# A two-helix minibinder for a cyclic nucleotide-binding protein

The binder covers a mostly helical, largely hydrophobic surface edged by loops and polar side chains. That surface belongs to a cyclic nucleotide-binding domain-containing protein from the PVC group.

Target sequence: MPSINLFRNHTEFDRFDAGATIFAKGDPGDSMYAIKDGEVDIVVGETVLETLGPGSIFGELALIDSNVRSASARARTACEIVPIDERRFTFLVQQTPMFALQVMKVLAQRLRRNTPGH

Starting binder, 73 residues: SSAAELIYLLRIAKVVRKLLRFLKREERRIARSEGASEENRREFRRLRKIAERLLRETDEKIREVIREMIRSQ

All structures and binding effects here are computed, and none has been measured. Each trial makes replacements in the baseline, the best binder so far. Because they come in groups, their individual effects remain uncertain.

Trial 1. Binder Y8, in helix 1, rests against target P116, and K61, in helix 2, against target L111. Claim: Y8D/K61V and the baseline are predicted to bind about equally. True or false? Result: False; the variant is predicted to bind better and becomes the baseline. V61 meets target L111 and T115, while D8 only grazes the surface. Valine plausibly suits the leucine better than a charged lysine does.

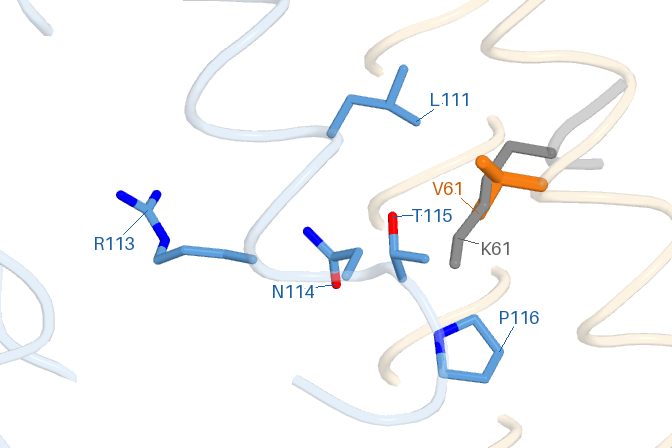
K61V near target L111 and T115, with the old side chain gray, the new one orange and target residues blue. Here and below, any dashes link polar atoms that lie close in one sampled model; the text follows the consensus of the predictions, so the two can differ.

Trial 2. Binder I12 contacts target R110, V16 grazes target L107, and E43 lies against target P97. Assume I12V/V16E/E43M is introduced. Is binding predicted to drop? Result: Yes, it is. The contacts persist and offer no explanation, though burying charge near a leucine may be costly.

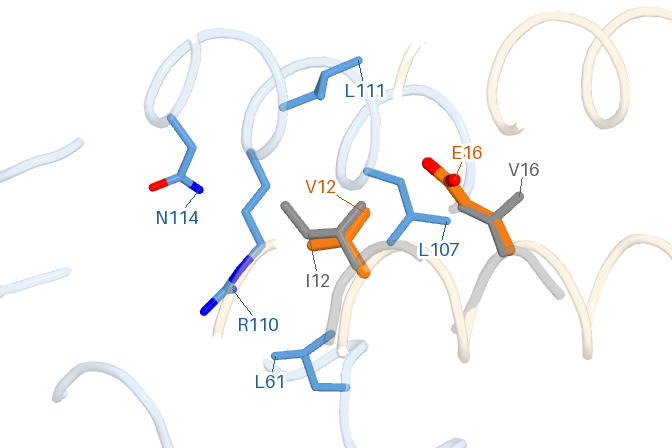
I12V and V16E near target L107 and R110.

Trial 3. Binder R11 touches target L61 and I64, and V15 sits among those two, L63 and L107. Is predicted binding enhanced by R11N/V15P? Result: No, diminished. N11 loses target I64 and P15 loses target L63. Proline, lacking a backbone hydrogen-bond donor, probably also strains helix 1.

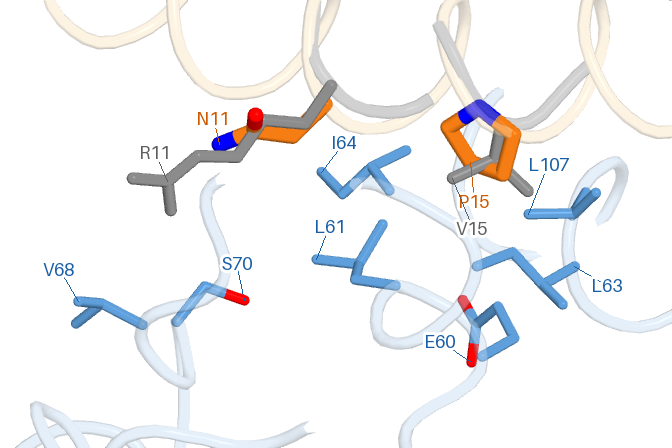
R11N and V15P near target L61, L63 and I64.

Trial 4. Binder K18 hydrogen-bonds to the target's L63 backbone and pairs with its E86, while binder E57 and E64 skim target L111 and P116. Does K18Y/E57N/E64Y make a better predicted binder? Result: No, a worse one. Y18 meets target I64 and F89, and Y64 meets target P116, but this packing apparently cannot offset losing the lysine's polar bonds.

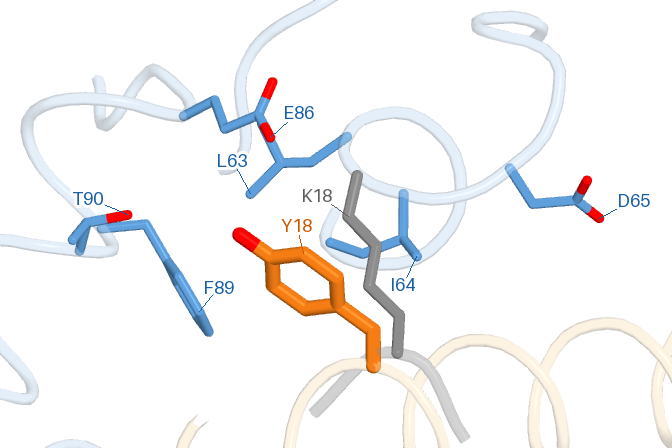
K18Y near target L63, E86 and F89.

Trial 5. Binder F22 covers target F89, T90 and V93, V61 touches target L111 and T115, and V65 meets target P116. Claim: F22L/V61M/V65I leaves predicted binding about equal. True or false? Result: True, and the baseline stays. L22 keeps the same partners, suggesting that a ring is optional, while M61 retains only target L111 and I65 has no lasting contact.

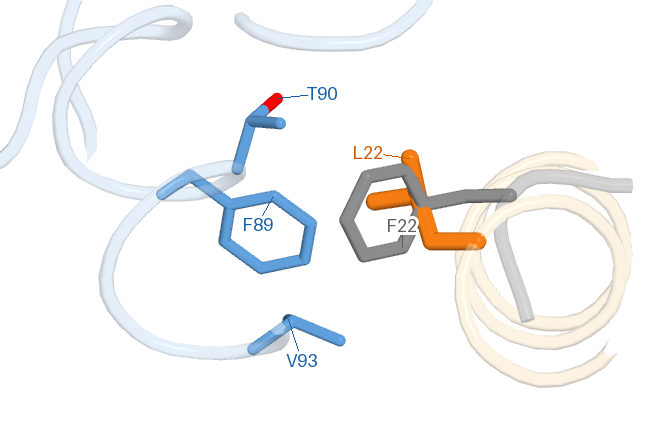
F22L near target F89, T90 and V93.

Trial 6. Binder D8 lightly brushes target S70 and N114, and E43 contacts target P97. With D8S/E43Y, is binding predicted to drop? Result: Yes, sharply. Y43 still meets target P97, but binder F44 and L47 lose target V93 and P97, respectively. The bulky ring may displace helix 2, and the missing charge at position 8 could also matter.

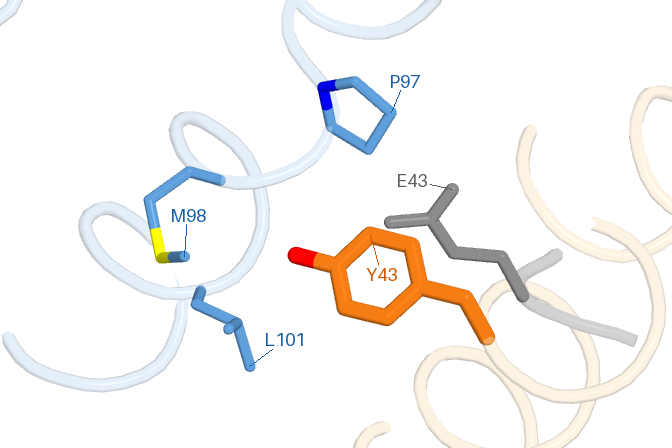
E43Y near target P97 and L101.

Trial 7. Binder L19 nestles against target F89 and M104, and R29 grazes target Q94. Does L19F/R29E enhance predicted binding? Result: No, it greatly diminishes it. F19 additionally reaches target A100 and V103, but binder R11 and K14 lose target I64, and E29 has no stable partner. The larger ring may shift helix 1.

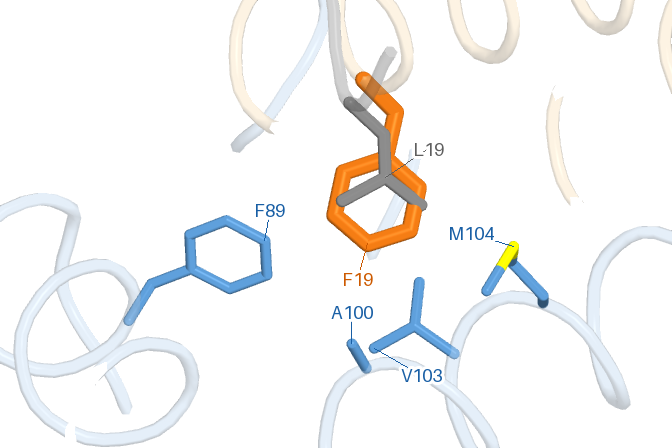
L19F near target F89, A100, V103 and M104.

Trial 8. Binder E5 skims target N114, and R11 lies along target L61 and I64. Does E5K/R11K make a better predicted binder? Result: Yes, and it becomes the baseline. K11 keeps both contacts and adds a hydrogen bond to target N67, which may help, while K5 touches only lightly. In this baseline, binder D8 also bonds with target R110 and N114.

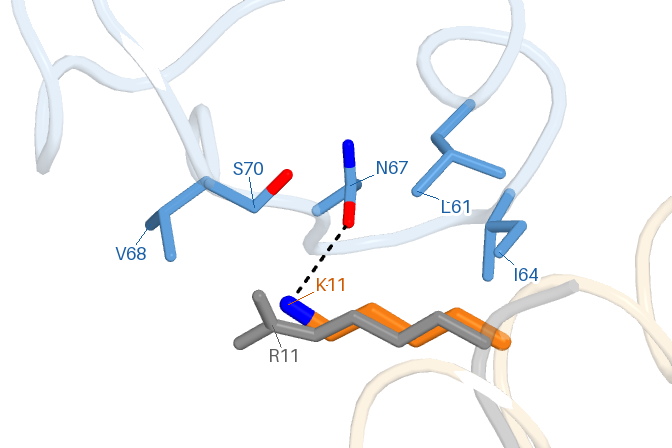
R11K near target L61, I64 and N67.

Trial 9. Binder E26 hydrogen-bonds to target Q94, while S72 has no lasting target contact. Claim: E26N/S72A leaves predicted binding about equal. True or false? Result: False; the variant is predicted to bind worse. A72 remains unengaged and N26 only grazes target V93 and Q94, so reduced contact at this edge is a plausible cause.

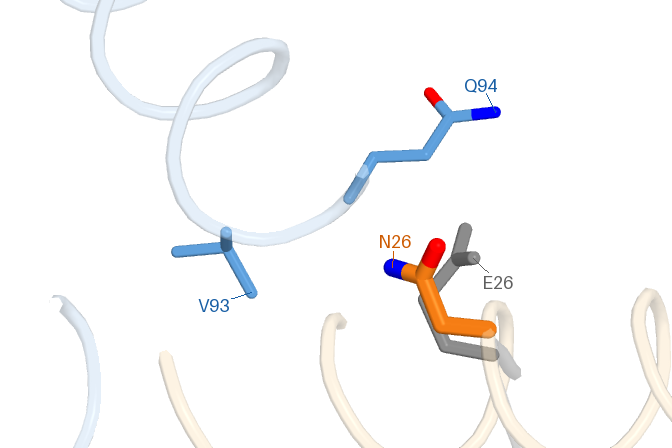
E26N near target V93 and Q94.

Trial 10. Binder K14, E26 and E43 contact target I64, Q94 and P97, respectively. Suppose K14P/E26K/E43R is introduced. Is binding predicted to drop? Result: Yes, steeply. Each position keeps its partner, with K26 bonding to the target's Q94 backbone, but binder D8 loses its polar bonds. A helix-disrupting proline and two charge reversals are all suspects.

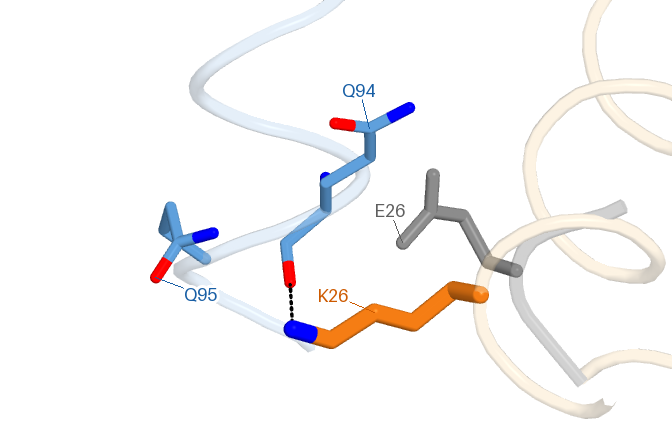
E26K near target Q94 and Q95.

Trial 11. Binder D8 bonds with target R110 and N114, F22 covers target T90 and V93, and R46 has no steady partner. Is predicted binding enhanced by D8E/F22Q/R46E? Result: No, essentially unaltered, so the baseline stays. E8 merely touches target N114, and binder K18 and E26 lose hydrogen bonds. Q22 keeps its packing and bonds to the target's T90 backbone, perhaps compensating.

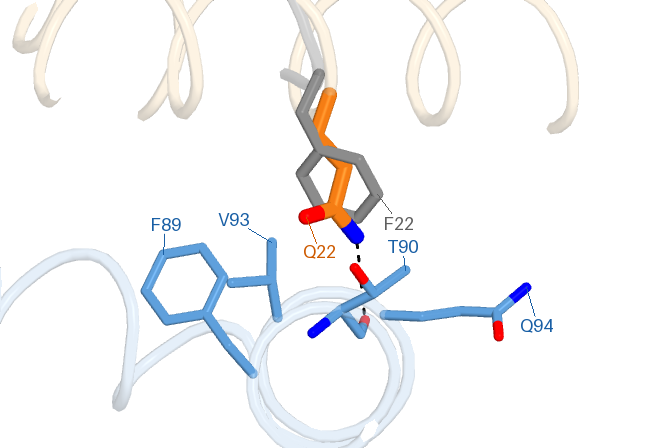
F22Q near target T90 and V93.

Trial 12. Binder I12 touches target R110, F22 covers target T90 and V93, and E26 bonds to target Q94. Does I12L/F22L/E26T make a better predicted binder? Result: No, about the same, and it is not kept. L12 meets target L107 and L111, L22 adds target F89, and T26 touches target Q94 without a hydrogen bond. Extra hydrophobic contact may balance the lost polar bonds, including those of binder D8.

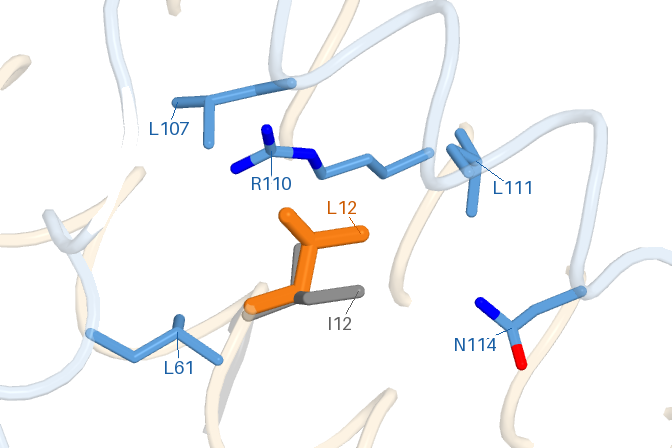
I12L near target L107, R110 and L111.

Trial 13. Binder E26 bonds to target Q94, and E68 rests against target P116. Claim: E26K/E68A leaves predicted binding about equal. True or false? Result: False; predicted binding is far worse. K26 touches target Q94 without bonding, A68 loses contact, and binder D8 loses its polar bonds. Both variants carrying K26 fare badly, suggesting that positive charge is unwelcome there.

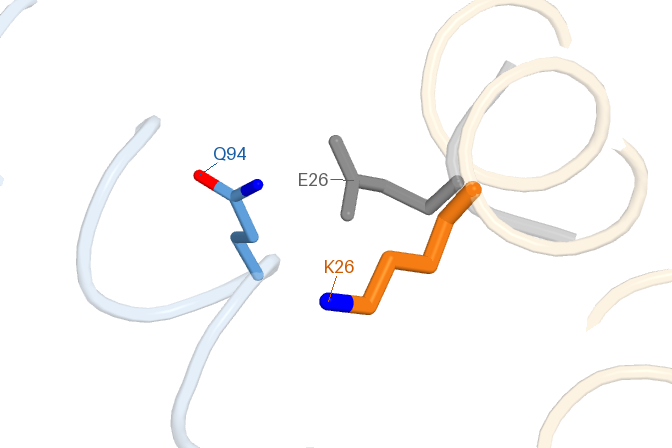
E26K beside target Q94.

Trial 14. Binder L9 contacts target N114, E26 bonds to target Q94, and R46 is unengaged. Assume L9F/E26D/R46V is introduced. Is binding predicted to drop? Result: Yes, greatly. The complex cannot be modelled reliably, so no contacts are available to explain why.

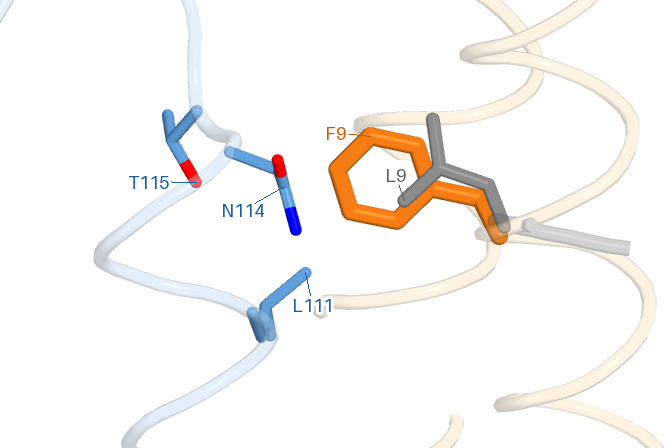
L9F near target L111, N114 and T115.

Trial 15. Binder L19 lies against target F89 and M104, and E57 brushes target L111. Does L19F/E57D enhance predicted binding? Result: No, it diminishes it. D57 remains marginal, and F19 again adds target A100 and V103. Two losses with different companion replacements suggest that this site suits leucine better, despite the ring's extra contacts.

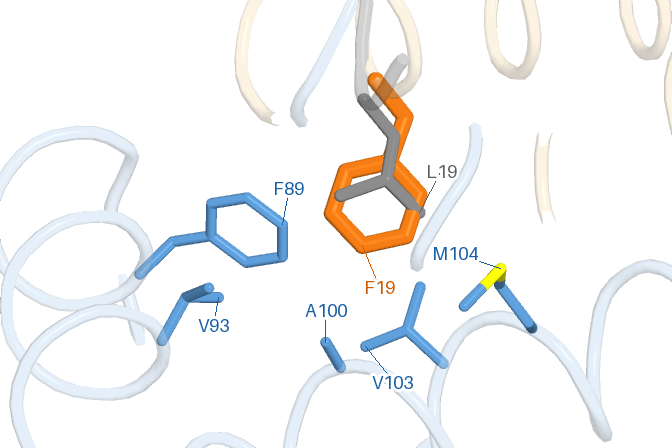
L19F near target F89, A100, V103 and M104.

Trial 16. Binder L9 touches target N114, V15 sits among target L61, L63, I64 and L107, and V65 meets target P116. Does L9S/V15A/V65L make a better predicted binder? Result: Yes, and it becomes the baseline. S9 hydrogen-bonds to target N114, A15 keeps all its partners but L61, and L65 retains target P116. Binder K18 switches its salt bridge from target E86 to D65. Serine plausibly suits the polar asparagine, and small, helix-favoring alanine may let helix 1 settle.

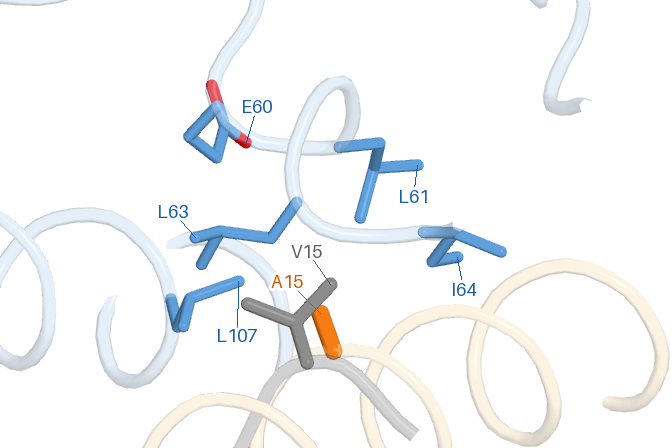
V15A near target L63, I64 and L107.

Trial 17. Binder R29 grazes target Q94, and L54 rests on target M104 and A108. Claim: R29Y/L54K leaves predicted binding about equal. True or false? Result: False; predicted binding is far worse. Y29 finds no lasting partner and K54 only skims target A108. Putting charge on this hydrophobic patch is the likely problem.

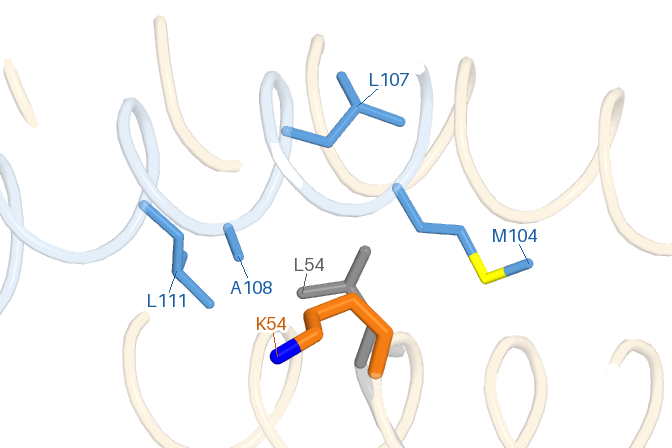
L54K near target M104 and A108.

Trial 18. Binder D8 bonds with target R110 and N114, E26 bonds to target Q94, and A51 brushes target M104. With D8R/E26Y/A51I, is binding predicted to drop? Result: Yes, heavily, and no dependable bound arrangement emerges. R8 might repel target R110, and the two other, bulkier side chains might crowd the interface.

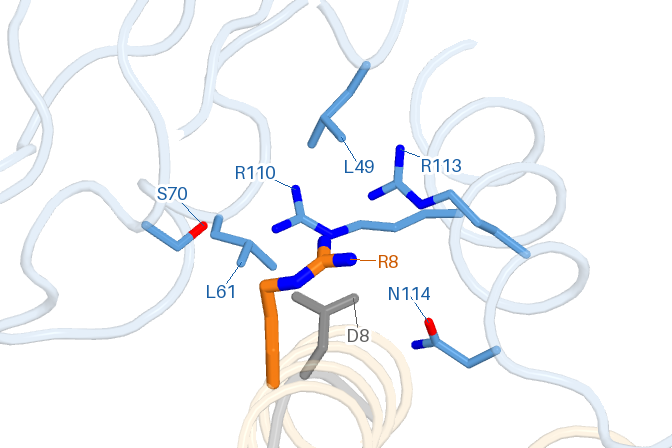
D8R laid onto the earlier design's pose, near target R110, R113 and N114.

The best design comes from trial 16 and carries E5K/D8 in place of the starting E5 and Y8, along with L9S/R11K/V15A/K61V/V65L. It is predicted to bind far better than the starting binder, with a confidently modelled interface.

Final binder: SSAAKLIDSLKIAKAVRKLLRFLKREERRIARSEGASEENRREFRRLRKIAERLLRETDEVIRELIREMIRSQ

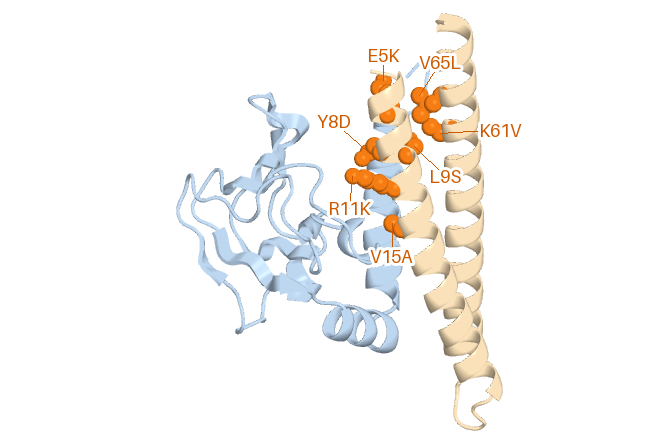
The final complex, with the target pale blue, the binder pale orange and side chains that differ from the start shown as orange spheres.

What does this target want? The predictions favor a hydrophobic center of moderately sized side chains. Binder L19, L47, I50 and L54 surround target M104, A15 fits against target L63, I64 and L107, and I12 and V61 flank target L111. Binder F44 and L65 cover target P97 and P116. Position 22, over target T90 and V93, appears to accept phenylalanine, leucine or glutamine.

At the edges, the predictions favor matched polar groups: binder D8 for target R110 and N114, S9 for target N114, K18 for target D65 and the L63 backbone, and E26 for target Q94, with K11 lying along target L61 and I64. They argue against proline within helix 1, phenylalanine at binder position 19, charge at 54, and positive side chains at 8 or 26, although each was tried only alongside other replacements.